A protein surface that mixes hydrocarbon with hydroxyl groups, exposed backbone and arginines poses a problem of balance: a binder must cover the nonpolar parts while compensating any polar group that it strips of water. The target here, a flavin reductase family protein from an unclassified Brevundimonas, presented such a surface.

Target sequence: MTAALTLDPARDTARFLAAMASFPSGVTIITTSVEGRLSGTTVSAFSSLSLSPPLVLVCLATSSRTLGAVIASGRFCVNILGAGQEDLAYAFARSGTEAQAAARFDGVAFDLAPDGSPVLRNCAATLQCRLGERLPGGDHDILIGRPRQIHVDPDLAPLVHGRGRLSHLPPA

The starting design was a minibinder of 67 residues: NKLTDASPFSLLSAPLVRYIVDAEAAGDEEATKKLEALLMDYLATGDDAFVDEGERLYKEFEARQAQ

Predicted starting complex, target first:
């Protein structure tokens, strides 16, 4: 089939993104560190991948500072955000200089994993991962994560994003 | 050579996509084209200012749709 996405690039792009937005997702911040320098970015392109062995995947733009840091460090934390972390989700989604990106961690509650990567507090769940295979996917890389430590807060409602709106699941 | 954390699937640009859908549904082709151009500029540059301008344009569109 001829891809309808080639006749009007702006219109086709908007339609593609509108379709993606119609699939609600959780919200994550991917974090890592290289020699004490912290990096992180908000990501919705996250999925479980495998149970045997346990694997996850995330997709990061090839232009991303966080992608470069994950490649250099060989590790990352998936911070699955919960209710109360809406402003944090937006803050880590903004573009900026390297100094502005580093400053985003000022005032953020996190612990350091043994490998020095930030593990954000007050998340619905966190998965501390070693980087496995990295696969190309157009303007993004697919990063396979091998979880080494997992934390879950069963009482915290996860954030949900869909159609340009950020909310959370209702309390249990 | 300049890296950024902007992404086409970003929480920041998702409202702009919604604005485009709304303008198109209302048949406002001028608003639709302006908002689409801002989306493409954001995707090409990673500059959040284009998302911010989209919000301002959408508020103008909403004002025209109101009584």
């Amino acid at each position: 089939m001829t891809a309808a996405l080639t006749l009007d690039p702006a219109r086709d792009t908007a339609r593609f993104l509108a379709a993606m937005a119609s699939f609600p997702s959780g919200v994550t911040i991917i974090t890592t560190s290289v020699e004490g320098r912290l990096s992180g970015t908000t990501v919705s392109a996250f999925s479980s991948l495998s149970l045997s062995p346990p694997l996850v995947l995330v997709c990061l733009a090839t232009s991303s500072r966080t992608l470069g840091a994950v490649i250099a460090s060989g590790r990352f934390c998936v911070n699955i955000l919960g209710a109360g972390q809406e402003d944090l989700a937006y803050a880590f989604a903004r573009s900026g200089t390297e100094a502005q990106a580093a400053a985003r961690f000022d005032g953020v509650a996190f612990d350091l994993a043994p490998d020095g990567s930030p593990v954000l507090r007050n998340c619905a769940a966190t998965l501390q991962c070693r980087l496995g295979e990295r696969l190309p996917g157009g303007d993004h890389d697919i990063l396979i994560g091998r979880p080494r430590q997992i934390h879950v807060d069963p009482d915290l409602a996860p954030l949900v994003h869909g159609r340009g709106r950020l909310s959370h699941l209702p309390p249990a | 050579n300049k890296l950024t954390d902007a992404s086409p699937f970003s929480l920041l640009s998702a409202p702009l996509v919604r604005y485009i859908v709304d303008a198109e549904a209302a048949g406002d082709e001028e608003a639709t084209k302006k908002l689409e151009a801002l989306l493409m500029d954001y995707l090409a540059t990673g500059d959040d200012a284009f998302v911010d301008e989209g919000e301002r344009l959408y508020k103008e569109f909403e004002a025209r749709q109101a009584q």

None of these binders was made or assayed; all structures and outcomes were computed. Each design was built on the best one so far, the incumbent, and its mutations were carried forward only if it displaced that incumbent.

## Design 1: L12F and E24K

In the binder's first helix, Leu12 lay against target Ala93 and Arg94, while Glu24 formed salt bridges with target Arg11 and Arg15. Between L12F with E24K and the incumbent, the predicted advantage went heavily to the incumbent. The variant could not be placed reliably on the target. Lysine facing two arginines plausibly caused repulsion, although the bulkier phenylalanine may also have interfered.

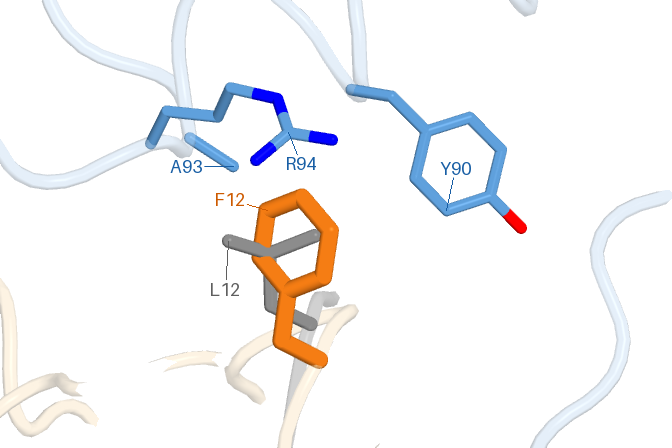
L12F is shown with the old side chain in gray, the new in orange, and target Tyr90, Ala93 and Arg94 in blue. Throughout, dashed lines are the polar contacts of just the one model drawn; the text follows the consensus of the predictions, so the two can differ.

## Design 2: D5E

Asp5, in the binder's N-terminal loop, touched target Thr41 and hydrogen-bonded to Ser64 and the backbone of Arg65 and Thr66. When D5E was assessed, the binder was predicted to perform like the incumbent. The longer glutamate only grazed target Thr41 and Ala93 through Ser95, and binder Thr4 lost a backbone hydrogen bond. These thinner contacts did not explain the tie.

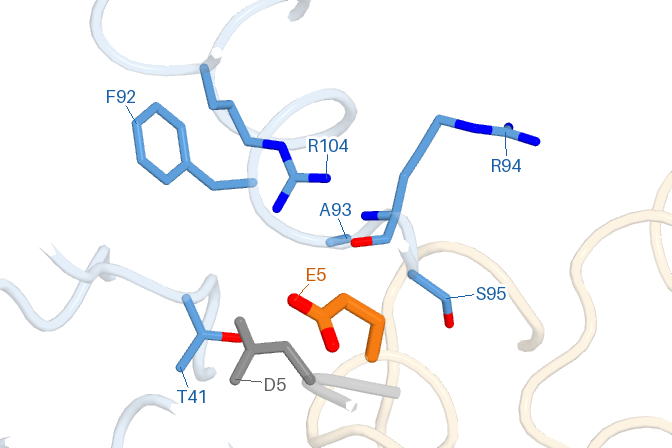
D5E is shown near target Thr41, Ala93, Arg94 and Ser95, with the old binder laid onto the new pose.

## Design 3: A14N and V17I

On the first helix, binder Ala14 scarcely reached target His161 and Gly164, and Val17 rested on target Leu17 and Ala18. With A14N and V17I applied, binding was expected to go down. Ile17 kept the same partners, but Asn14 found no lasting one, and the binder shifted, losing contacts with target Ser63 and Ala89. Either an unpaired amide or the added bulk could have been responsible.

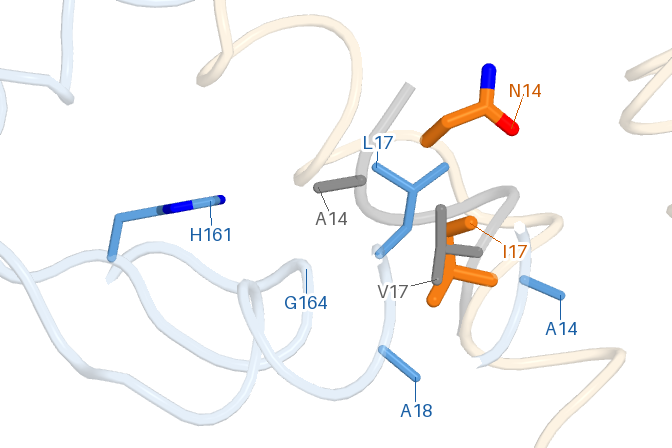
V17I and A14N are shown with target Leu17, Ala18, His161 and Gly164.

## Design 4: D5T and L39F

D5T replaced the loop's hydrogen-bonding aspartate, and L39F enlarged a second-helix leucine that touched target Ala14 and Leu17. In predicted binding, the incumbent held a large advantage. No dependable bound arrangement emerged, so loss of the carboxylate and crowding by the ring both remained possible causes.

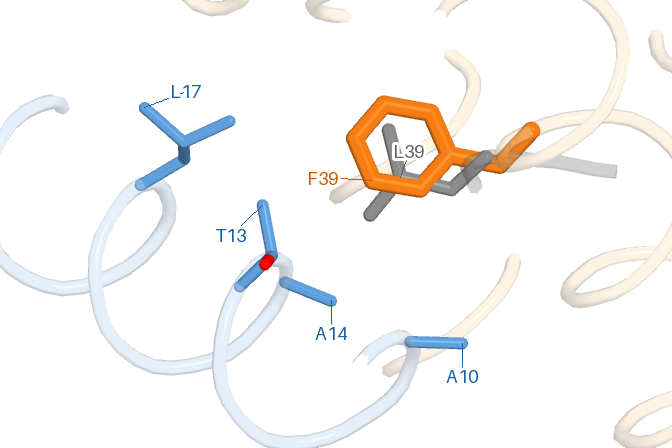
L39F is shown beside target Ala10, Thr13, Ala14 and Leu17.

## Design 5: L3F and D48I

Binder Leu3 touched target Ser63 and made a backbone hydrogen bond to Arg65; Asp48, in the third helix, paired with target Arg94 and hydrogen-bonded to Ser95. Assessed with L3F and D48I, the binder matched the incumbent in the prediction. Both new side chains made only glancing contact, and several polar links disappeared elsewhere. Nothing in the contacts showed why this was tolerated.

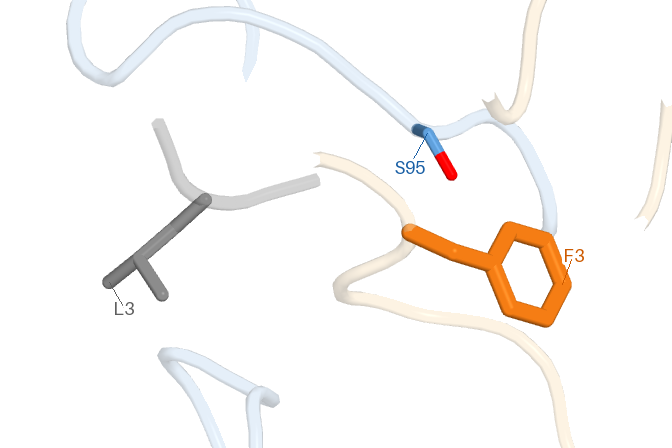
L3F is shown near target Ser95, with the old binder laid onto the new pose.

## Design 6: A14F

A14F put an aromatic ring where the binder's alanine had just brushed target His161 and Gly164. With this mutation applied, predicted binding went up, and the design became the incumbent. Phe14 packed against target Leu17, Met20, Ala21 and His161, while binder Leu11 gained contact with target Leu166. The ring apparently filled a largely nonpolar space that a methyl group had left open.

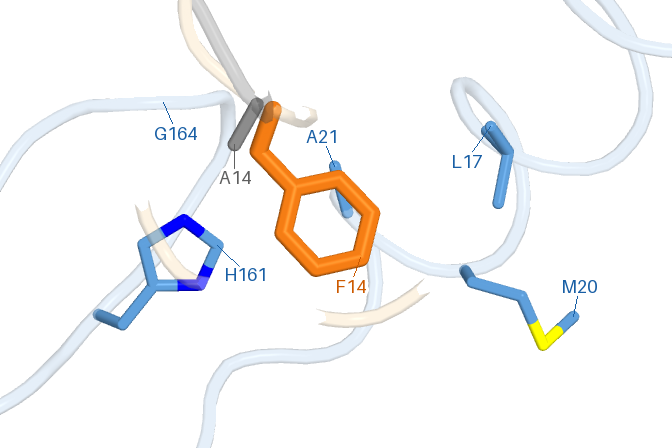
A14F is shown among target Leu17, Met20, Ala21 and His161.

## Design 7: D5E

D5E was tried again, now alongside Phe14. In this incumbent, Asp5 touched target Thr41 and hydrogen-bonded to Ser64, Arg65 and Thr66. The predicted advantage went to the variant, and Glu5 was carried forward. It hydrogen-bonded to target Thr41, Ser64 and Thr66, and both its backbone and that of binder Ala6 bonded to target Ser95. Since the same mutation had earlier tied, Phe14 probably seated the binder so that glutamate's extra reach became useful.

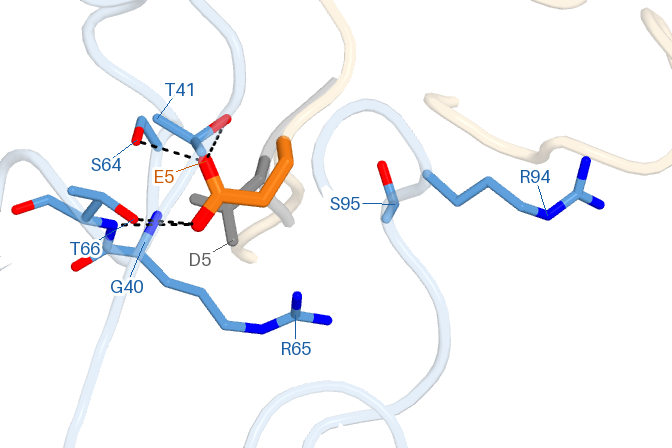
D5E is shown with target Thr41, Ser64, Arg65, Thr66 and Ser95.

## Design 8: T4Y and E5S

Binder Thr4 paired backbone to backbone with target Ser63 and Arg65, next to the hydrogen bonds of Glu5. On assessment of T4Y with E5S, the binder was predicted to underperform the incumbent. Both new residues merely skimmed the target, and binder Leu3 lost its hold. Serine was probably too short to replace glutamate, though tyrosine may also have displaced the loop.

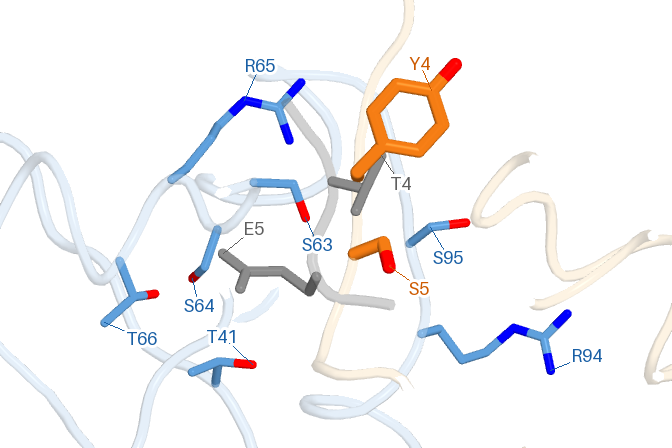
E5S and T4Y are shown near target Thr41, Ser63, Arg65 and Ser95.

## Design 9: L3V and F14L

Binder Leu3 lay on target Ser63 and Arg65, and Phe14 on target Leu17, Met20, Ala21 and His161. Once L3V and F14L were applied, computed binding fell steeply. Val3 retained only Arg65, Leu14 only His161, and the loop's hydrogen bonds rearranged. Lost nonpolar packing was a likely cause, but its cost could not be divided between the mutations.

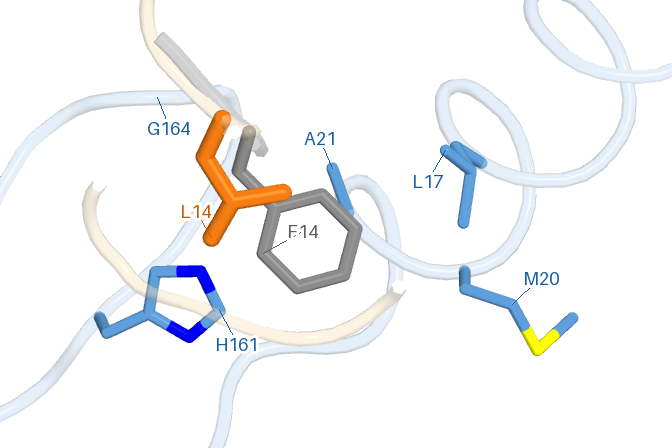
F14L is shown among target Leu17, Met20, Ala21 and His161.

## Design 10: L12Q

L12Q made a polar residue of the binder leucine lying against target Ala93 and Arg94. Against the incumbent, the prediction was a tie. Gln12 kept both partners, although some polar links lapsed elsewhere. Its methylene groups may have supplied all the packing this position required.

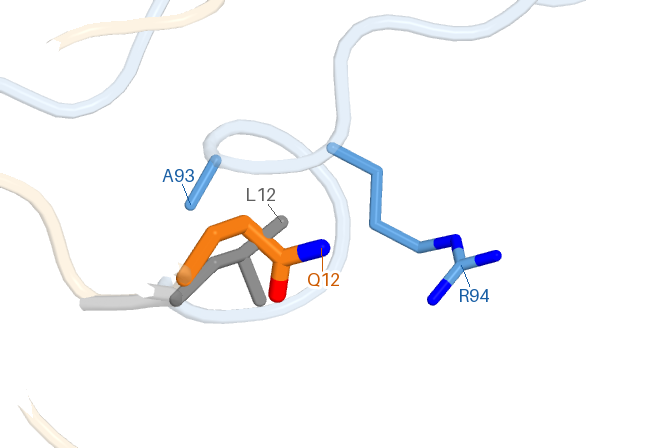
L12Q is shown beside target Ala93 and Arg94.

## Design 11: V21S

Val21, on the binder's first helix, made marginal contact with target Ala18. Assessed with V21S, the binder was expected to perform much like the incumbent. Serine made no persistent contact, suggesting that this peripheral position had contributed little.

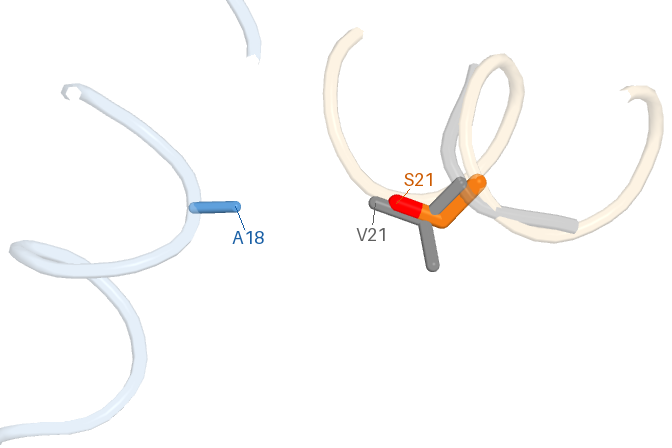
V21S is shown near target Ala18.

## Design 12: D48A

Binder Asp48 formed a salt bridge with target Arg94 and hydrogen bonds to the backbone of Ser95 and Gly96. When D48A was applied, predicted binding went down. Alanine hardly reached Arg94, and binder Glu5, Pro8 and Phe9 each lost a packing contact. The carboxylate may have steadied this pose, but the earlier tie involving D48I suggested that its value depended on the surrounding sequence or on its replacement.

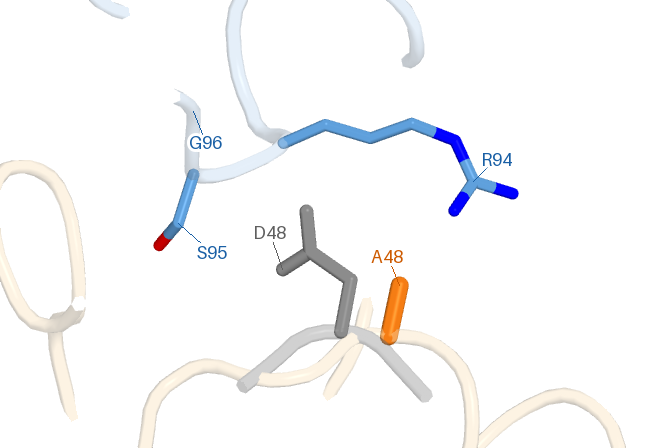
D48A is shown with target Arg94, Ser95 and Gly96.

## Design 13: K33H

Lys33, in the binder's second helix, held a positive charge near target Arg11. K33H versus the incumbent came out even in predicted binding. Histidine touched that arginine only lightly; any repulsion it relieved had probably been weak, as is common between solvated charges.

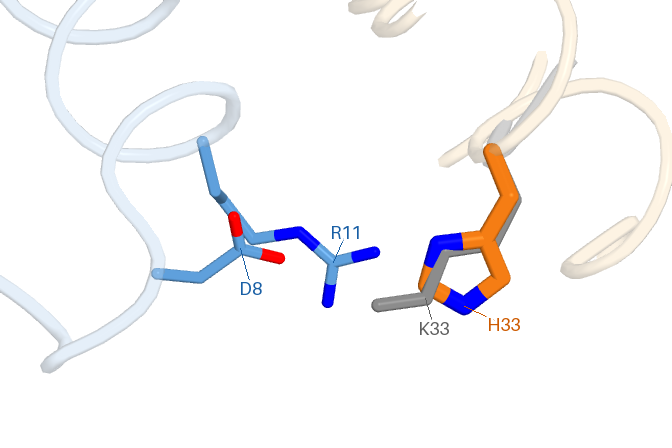
K33H is shown near target Asp8 and Arg11.

## Design 14: F14M

F14M substituted a flexible thioether chain for the binder ring that spanned target Leu17, Met20, Ala21 and His161. In the computed assessment, the binder underperformed the incumbent. Met14 kept Leu17 and His161 but missed the other two, and binder Thr4 lost its backbone pairing. This isolated mutation suggested that the ring's size and shape mattered beyond hydrophobicity alone.

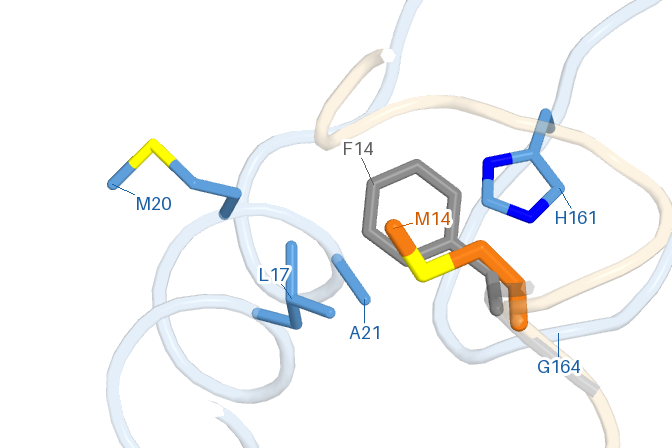
F14M is shown among target Leu17, Met20, Ala21 and His161.

## Design 15: P15M and L39M

Binder Pro15, in the first helix, rested on target Gly164, and Leu39 on target Ala14 and Leu17. With P15M and L39M applied, predicted binding rose, and both passed into the new incumbent. Met15 only brushed Gly164, against which binder Arg18 now packed, while Met39 lay on target Thr13 and Ala14. Removing proline may have relaxed the helix, or Met39 may have fitted the target helix more comfortably; neither was tried alone.

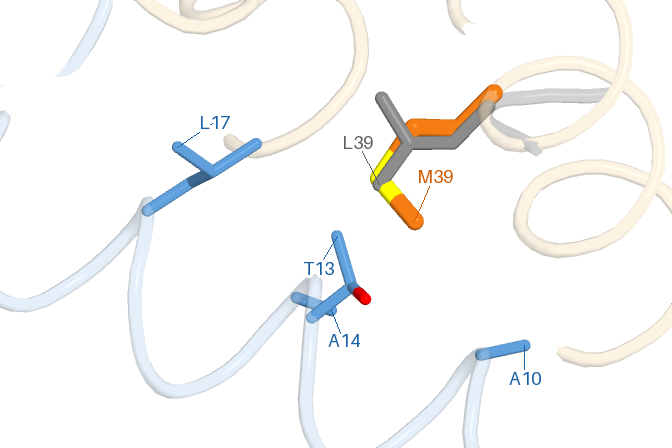
L39M is shown beside target Ala10, Thr13, Ala14 and Leu17.

## Design 16: L3M

L3M removed the branching from the binder residue touching target Ser63 and Arg65. Neither variant nor incumbent had a predicted advantage. Met3 added contact with target Ser64 and a backbone hydrogen bond to Arg65, gains perhaps offset by the cost of ordering a flexible residue near the terminus.

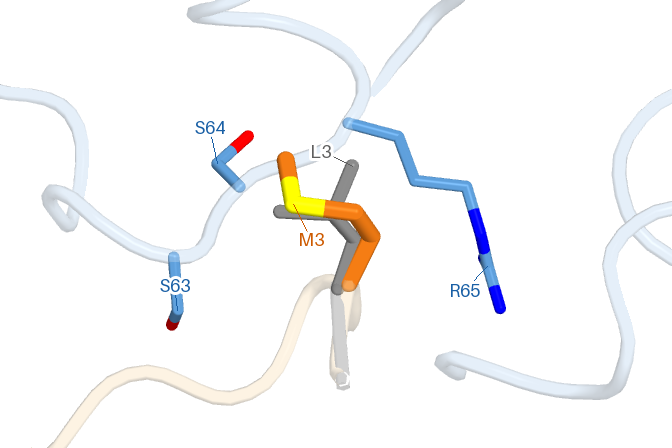
L3M is shown with target Ser63, Ser64 and Arg65.

## Design 17: L11K

Leu11, in the binder's first helix, nestled among target Thr42, Ala89, Tyr90, His161 and Leu166. Assessed with L11K, the binder was predicted to fall far short of the incumbent. Lysine touched target Val27, Tyr90 and His161 and hydrogen-bonded to Ser44. That bond probably could not repay the cost of burying a charge in largely nonpolar surroundings.

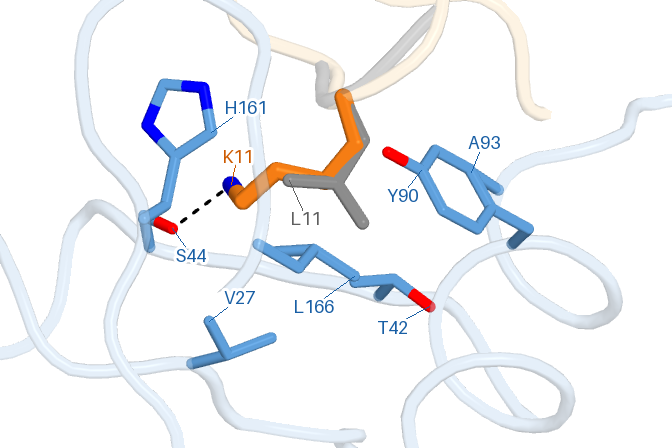
L11K is shown among target Val27, Thr42, Ser44, Tyr90, His161 and Leu166.

## Design 18: S7D

Ser7, in the binder's N-terminal loop, hydrogen-bonded to target His140. With S7D applied, binding was expected to stay flat. Aspartate kept the bond and packed against the histidine, and binder Phe9 regained contact with target Met20. One small polar partner seemed to serve as well as the other.

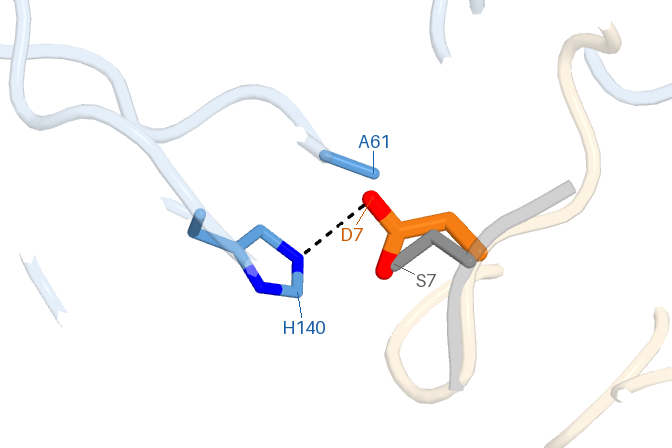
S7D is shown near target Ala61 and His140.

## What the predictions favored

The best design was Design 15, which carried D5E, A14F, P15M and L39M. It had a confidently modelled interface and was predicted to be far better than the starting binder.

Final sequence: NKLTEASPFSLLSFMLVRYIVDAEAAGDEEATKKLEALMMDYLATGDDAFVDEGERLYKEFEARQAQ

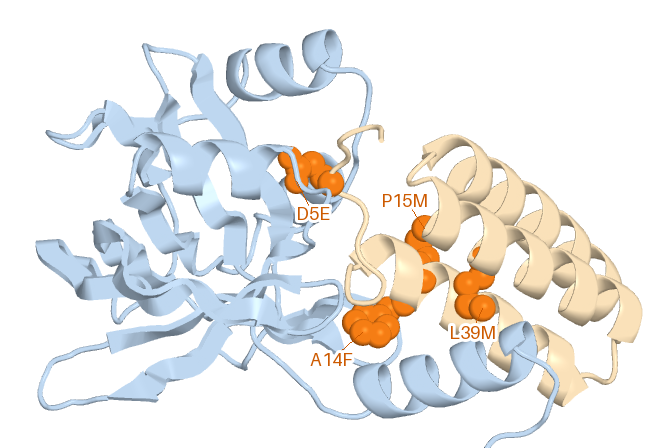
The final complex is shown with the target in pale blue, the binder in pale orange, and the side chains that differ from the start as orange spheres.

The predictions favored a nonpolar center on the binder's first helix: leucine at position 11, against target Tyr90 and His161, and an aromatic ring at position 14, reaching target Met20 and Ala21. Binder Phe9, Val17 and Met40 extended the packing along the target helix, and methionines at 15 and 39 were favored as a pair.

Around that center, the predictions favored well-placed carboxylates. With Phe14 present, glutamate at binder position 5 suited the hydroxyls of target Thr41, Ser64 and Thr66, supported by backbone pairing from binder Thr4. Binder Asp48 met target Arg94 and the adjacent backbone, and binder Glu24 met target Arg11. Binder positions 3, 7, 12, 21 and 33 each accepted a substitution with little predicted effect.

The clearest things to avoid were a positive charge at position 11, loss of the ring at 14, and alanine at 48. Short neutral residues at 5 and lysine at 24 were also disfavored, though only in the company of other mutations.